# Shaping a minibinder against a Paraprevotella acyltransferase

The target is an acyltransferase from Paraprevotella, or possibly one domain of it. The binding site spans several short strands and their neighboring loops, mixing hydrophobic side chains with polar and charged ones.

Target sequence: MLSIGNDCTFSSTIIDVRKSVAIGNGCTFEDGVVIIDSDAHSLDFRDRRISEKDEANKINAAILIGDNVHVCIGSLILKGVTIGNNVRIGPYAVVTKSIPDNCVVEGNPARRTGYV

Starting design, a 74-residue minibinder: SETPFPADASKLRSAKIGGVELSRAEVDEIRAVLDESEGKSPREAARRLLELGARIARRRGLPENFAIVLVRED

Co-folded model of the target and the binder:
């Protein structure tokens, strides 16, 4: 399932949907941004011993992006992440954890470096 | 850093570019790029896929500012 709100801008982006991706209003996604709600643990092929945890993670794998989010060039947003409103994600960031409203995050892995 | 772009072409159900549903032949082009990207870095795989998307958009007369939406089997 994919939903995209109003007034969003995409510049050469990839949205890879297995379960659910929801994007609010007024978001901007720059060139090379990739949003993946696929199961990253299938690519970590050495640890299948936690299959029950894997099933819970799949159930909670939705990506939710709020309003007024700006995702800068080359950034990656992974499964299970909830991004709040008024967020800026800096260039080439790797977002592995949820981001509260009004934050600036940068880096790999992305960490808060400021407020909007 | 071990979150590569998934290259499993067999799980690709459908695709859209700029909100337009791709044909079976175009989805097969995407599957081929995914297959060719096995073992490559996630950034290289994404770059190749975006280059293909630009070619498909041009063939269809679609704007070059687009999202490629891949829908996987659940």
């Amino acid at each position: 399932m994919l939903s995209i709100g109003n007034d969003c801008t995409f510049s050469s982006t990839i949205i890879d949907v297995r379960k659910s991706v929801a994007i609010g209003n007024g978001c901007t996604f720059e060139d090379g941004v990739v949003i993946i709600d696929s199961d990253a643990h299938s690519l970590d092929f050495r640890d299948r011993r936690i299959s029950e945890k894997d099933e819970a993670n799949k159930i909670n794998a939705a990506i939710l992006i709020g309003d007024n989010v700006h995702v800068c060039i080359g950034s990656l947003i992974l499964k299970g992440v909830t991004i709040g409103n008024n967020v800026r994600i800096g260039p080439y960031a790797v977002v592995t954890k949820s981001i509260p409203d009004n934050c600036v995050v940068e880096g790999n892995p992305a960490r808060r470096t400021g407020y909007v | 850093s071990e979150t590569p772009f998934p290259a499993d072409a067999s799980k690709l159900r459908s695709a859209k570019i700029g909100g337009v549903e791709l044909s079976r032949a175009e989805v097969d082009e995407i599957r081929a790029v995914l297959d060719e990207s096995e073992g490559k870095s996630p950034r290289e795989a994404a770059r190749r896929l975006l280059e293909l998307g630009a070619r498909i958009a041009r063939r269809r007369g679609l704007p070059e500012n687009f999202a490629i939406v891949l829908v996987r089997e659940d």

The binder lays its second strand along target residues T13 to V17, while its second helix and N-terminal loop cover the surface nearby. Each step changes the binder and is compared with the baseline, the best design so far. All structures and binding effects here are computed, and none has been measured.

## Step 1: Positions 3 and 72

Do T3V and R72Y make an improvement or a regression? A regression in predicted binding.

On the binder's second strand, R72 forms a salt bridge with target D16 and a backbone hydrogen bond with target V17. Tyrosine hydrogen-bonds to D16 but loses both of those links. In the N-terminal loop, V3 only grazes target L78, where threonine packed. Losing the charge pair may matter, though either change could be responsible.

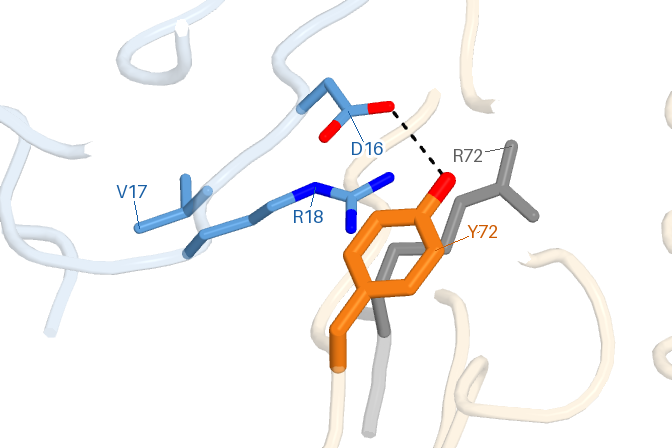
R72Y near target D16, V17 and R18, with the old side chain in gray, the new one in orange and target residues in blue. Throughout, dashed lines are the polar contacts of just the one model drawn; the text follows the consensus of the predictions, so the two can differ.

## Step 2: Positions 67 and 72

What do A67I and R72L do to affinity? Predicted affinity falls sharply.

The larger I67, just before the binder's second strand, reaches target I15 as well as F10. L72 keeps the backbone bond to target V17 but offers acidic D16 no polar partner. The binder also loses packing at P6 and L70, so the extra hydrophobic contact apparently fails to compensate.

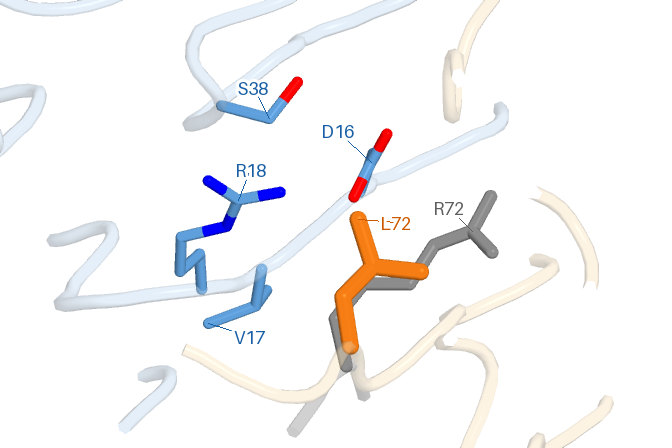
R72L near target D16, V17 and R18.

## Step 3: Positions 4 and 69

Is a variant with P4K and V69I worth pursuing? Yes, it is predicted to bind better, and it becomes the baseline.

Isoleucine rests on target L2 as valine did, and its extra carbon may fit that hydrophobic neighbor better. K4 brushes target A40 from a loop position that had no steady contact, while binder F5 slips off target I14. These small shifts do not clearly explain the gain.

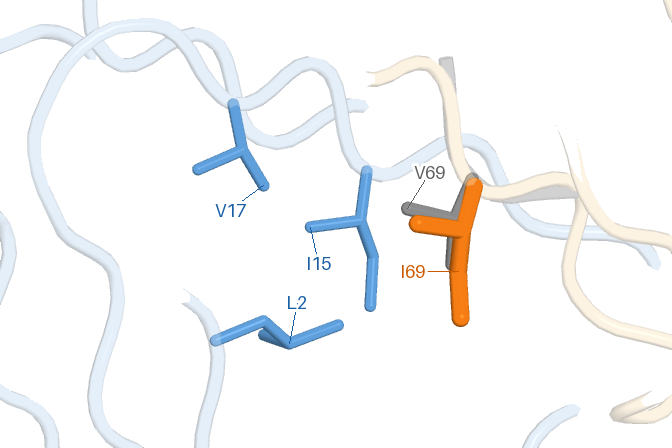
V69I near target L2, I15 and V17.

## Step 4: Positions 3 and 50

Would you expect T3S and L50R to help the binder engage the target? No, they are predicted to hinder it badly.

Serine preserves the contact with target L78. On the binder's second helix, L50 covers target S12, T13 and I14, whereas arginine leaves T13 and reaches G32. Putting a charge on this uncharged patch is the likelier problem.

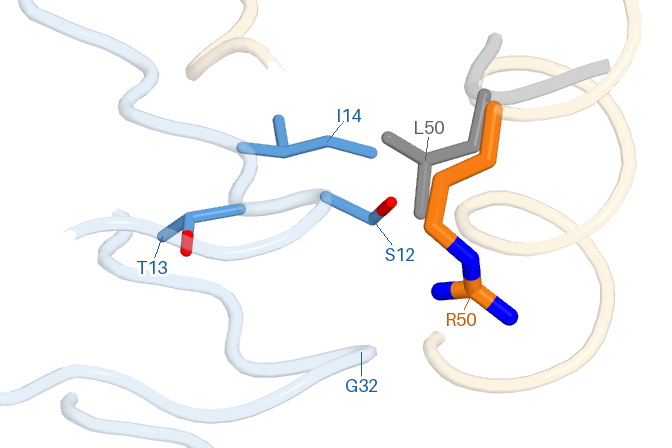
L50R near target S12, T13, I14 and G32.

## Step 5: Positions 50 and 74

How do L50V and D74E compare with the baseline? Predicted binding is on par, and neither change is kept.

The shorter valine holds only target S12, while binder T3 and I69 pick up contacts with target L76 and I15. The C-terminal residue stays acidic and still just skims target R18 and K19. Position 50 seems to tolerate a smaller hydrophobic side chain.

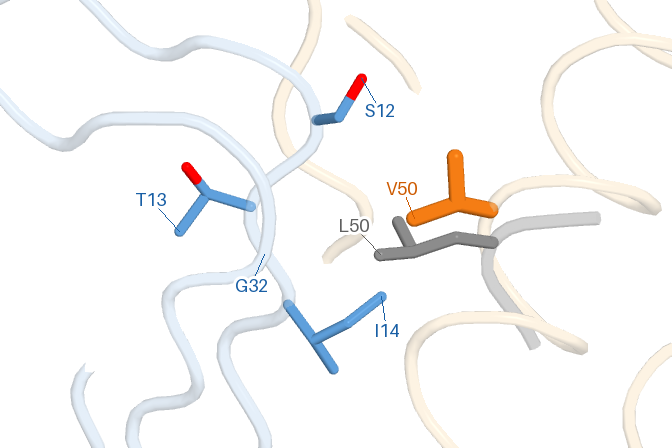
L50V near target S12, T13 and I14.

## Step 6: Positions 2, 43, 69 and 70

How do E2M, R43V, I69V and L70H affect affinity? Predicted affinity drops steeply, and the binder has no reliable placement.

In the baseline, E2 has no steady partner, R43 rests on target Y92 and I69 on target L2. L70 packs against target D16 and makes backbone hydrogen bonds with I15 and V17. Polar histidine might disturb that strand pairing, but the cause cannot be separated from the other changes.

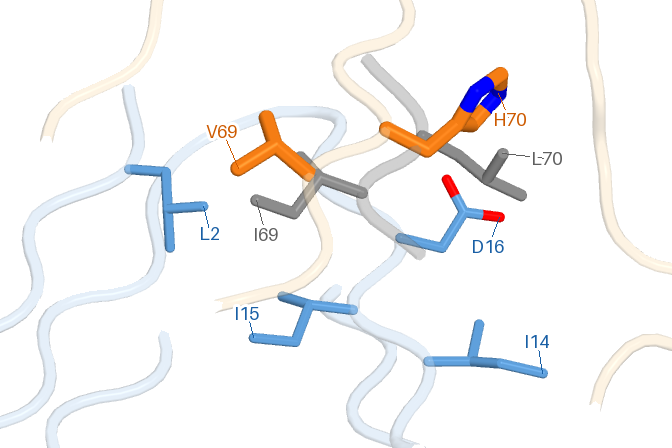
L70H and I69V near target L2, I14, I15 and D16.

## Step 7: Positions 65 and 70

Are N65P and L70E worth pursuing? No, predicted binding is far worse, with no trustworthy bound arrangement.

Binder N65, in the loop before the second strand, hydrogen-bonds to target S11 and the backbone of S12. Proline has no donor for such bonds. Glutamate at 70 would put a negative charge where leucine met acidic target D16. Either could be damaging.

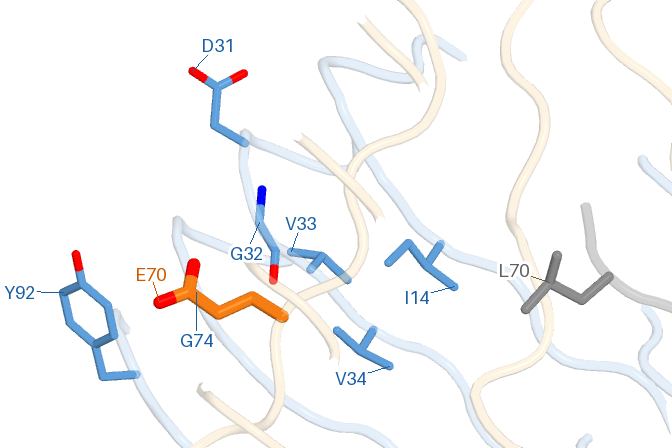
L70E laid onto the earlier design's pose, near target I14, G32, V33 and V34.

## Step 8: Positions 2, 49, 70 and 74

Should E2F, L49V, L70I and D74N help engagement? No, they are predicted to hurt it greatly.

F2 finds no steady partner, V49 still meets target I14, and I70 retains leucine's backbone bonds and packing. N74 drops a charge and only brushes target R18. Binder T3 and R72 lose packing on target L78 and V17, but the contacts hardly explain so large a loss. Branching close to the backbone at 49 and 70 may fit poorly.

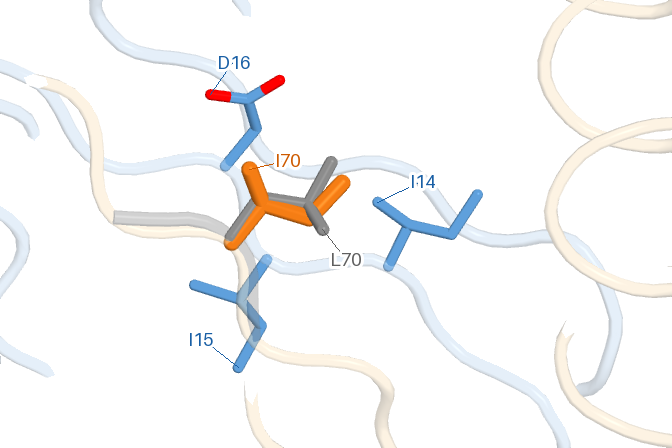
L70I near target I14, I15 and D16.

## Step 9: Positions 2, 8, 46 and 70

Are E2A, D8N, A46L and L70Y a gain or a loss? A large predicted loss, leaving the binder's position uncertain.

In the baseline, E2 makes no steady contact, D8 skims target R18, and A46 on the second helix lightly touches target I14 and V34. Enlarging both 46 and 70 could crowd the area around I14, though no new contacts are available to check this.

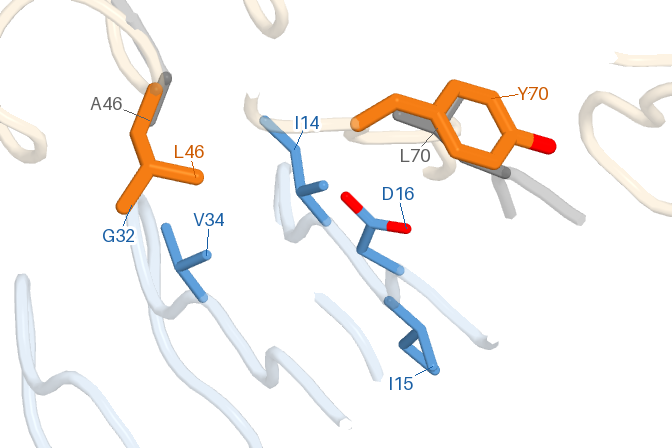
L70Y and A46L laid onto the earlier design's pose, near target I14, I15, D16 and V34.

## Step 10: Positions 66 and 68

What is the effect of F66A and I68L on affinity? Predicted affinity rises, and both changes join the baseline.

Binder F66 bonded to target S12 and T13 through its backbone. Alanine barely meets them, but neighboring N65 gains a backbone bond to S12. L68 keeps isoleucine's backbone bonds to target T13 and I15 and its packing on I14. Together, the changes may let the start of the strand settle more comfortably.

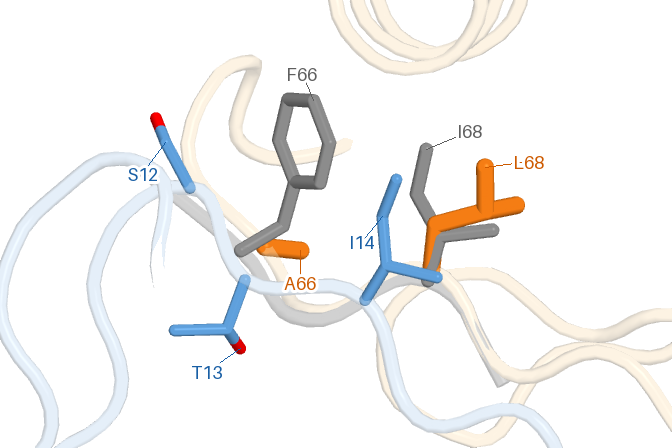
I68L and F66A near target S12, T13 and I14.

## Step 11: Positions 40 and 73

Is the variant with K40L and E73D worth taking forward? Not for binding, which is predicted to stay about the same.

Binder loop position 40 has no steady target contact with either side chain. Position 73 remains acidic and only grazes target R18. Both appear too peripheral to matter much.

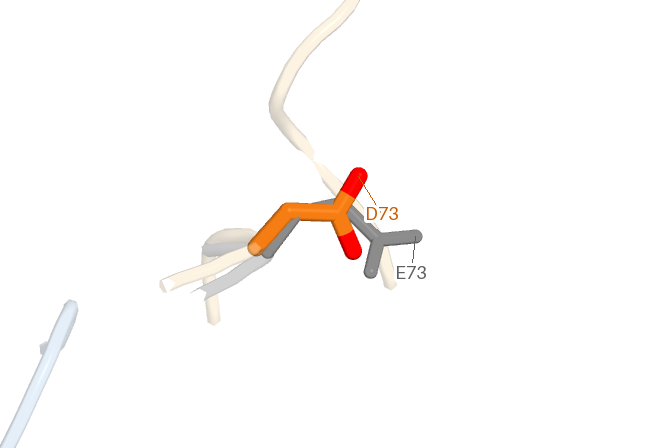
E73D, with no target residue close enough to be drawn.

## Step 12: Positions 69 and 74

Would you expect I69V and D74N to aid engagement? No, predicted engagement seems unaffected, so the baseline stands.

Valine still packs on target L2. Binder D74 by now forms a salt bridge with target R18, which asparagine gives up for light contact with R18 and K19. That terminal bridge appears dispensable, and the result cautions against crediting step 3 to isoleucine alone.

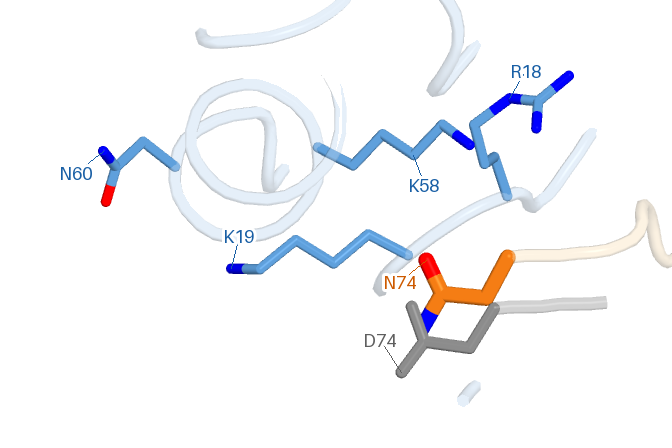
D74N near target R18 and K19.

## Step 13: Positions 3, 7, 24 and 42

Do T3S, A7V, R24E and P42V improve on the baseline or fall behind it? They improve predicted binding, and all are carried forward.

On the binder's second helix, P42 packed only on target L76. Valine extends this to V34 and I36, a good chemical match, while binder F5 gains packing on target I14 and D16. S3 loosens its hold on target L76 and L78, and positions 7 and 24 have no steady contact. Better hydrophobic coverage is a plausible explanation, though no change is isolated.

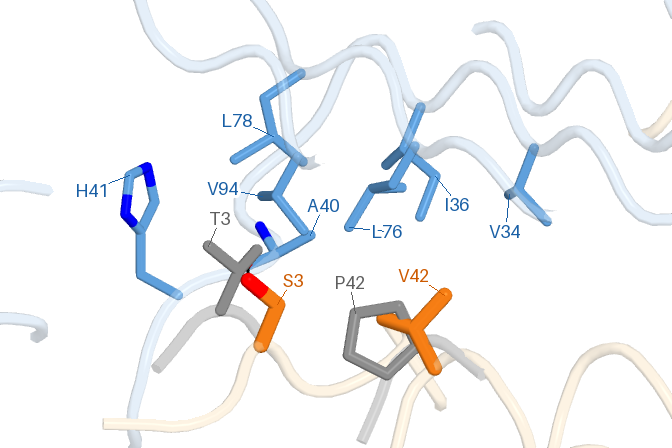
T3S and P42V near target V34, I36, L76, L78 and V94.

## Step 14: Positions 6, 43, 67 and 70

What happens to affinity with P6A, R43P, A67Q and L70R? It is predicted to fall heavily, with no dependable binding pose.

The baseline has P6 on target I36 and A40, R43 on target Y92, and A67 on target F10. The changes shrink one contact, put proline into a helix, and bring polar groups to 67 and 70. Arginine might seem a partner for target D16, but this combination gives no support to that idea.

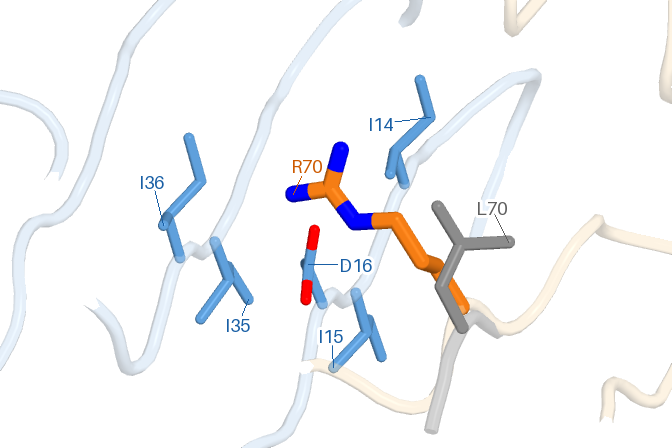
L70R laid onto the earlier design's pose, near target I14, I15, D16 and I36.

## Step 15: Positions 49 and 72

Are L49I and R72Q worth keeping? No, the variant is predicted to bind worse.

I49 stays on target I14. Q72 keeps the backbone bond to target V17 but trades the D16 salt bridge for a neutral hydrogen bond. Binder F5 and V42 also lose some packing. As in steps 1 and 2, the result suggests that the charge at 72 matters.

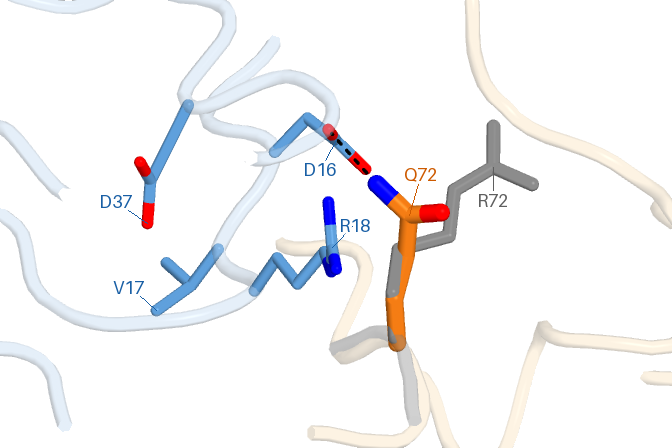
R72Q near target D16, V17 and R18.

## Step 16: Positions 5 and 50

Should F5V and L50F help the binder engage? No, they are expected to hinder it.

F50 adds target G32 and V34 to leucine's contacts. However, V5 loses the ring's packing on target I14, D16 and I36, and binder P6, V42 and R72 each shed a contact. The lost loop packing probably outweighs anything gained on the helix.

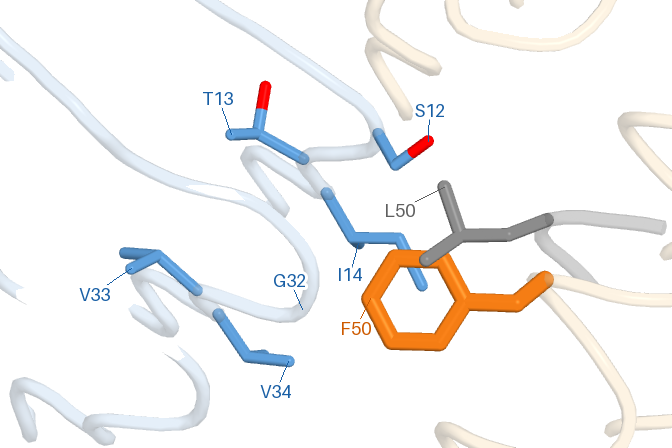
L50F near target S12, T13, I14, G32 and V34.

## The resulting design

The best design comes from step 13 and carries T3S, P4K, A7V, R24E, P42V, F66A, I68L and V69I. It is predicted to bind far better than the start, with a confidently modelled interface.

Its sequence: SESKFPVDASKLRSAKIGGVELSEAEVDEIRAVLDESEGKSVREAARRLLELGARIARRRGLPENAALILVRED

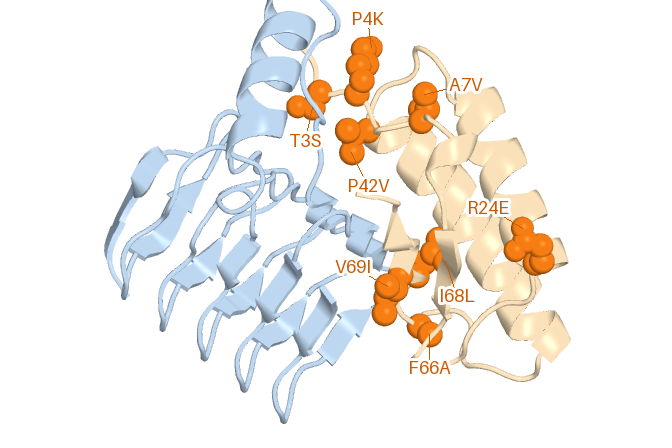
The whole final complex, with the target in pale blue, the binder in pale orange and side chains that differ from the start as orange spheres.

## What this target wants

The predictions favor a binder strand paired with target T13, I15 and V17 through the backbones of positions 68, 70 and 72. They favor leucine at 68 and 70, and arginine at 72 facing target D16. Every variant replacing L70 or R72 fares worse, although each also carries other changes.

Around that strand, the predictions favor hydrophobic cover for target I14, V34, I36 and L76, supplied by binder F5, P6, V42, L49 and L50. Binder position 69 takes isoleucine or valine against target L2. At the edges, binder R43 rests on target Y92, A67 on F10, and N65 bonds to S12, while 40, 73 and 74 look forgiving.

The patterns to avoid are a charge at 50, a small side chain at 5, a neutral one at 72, and polar, aromatic or differently branched replacements at 70.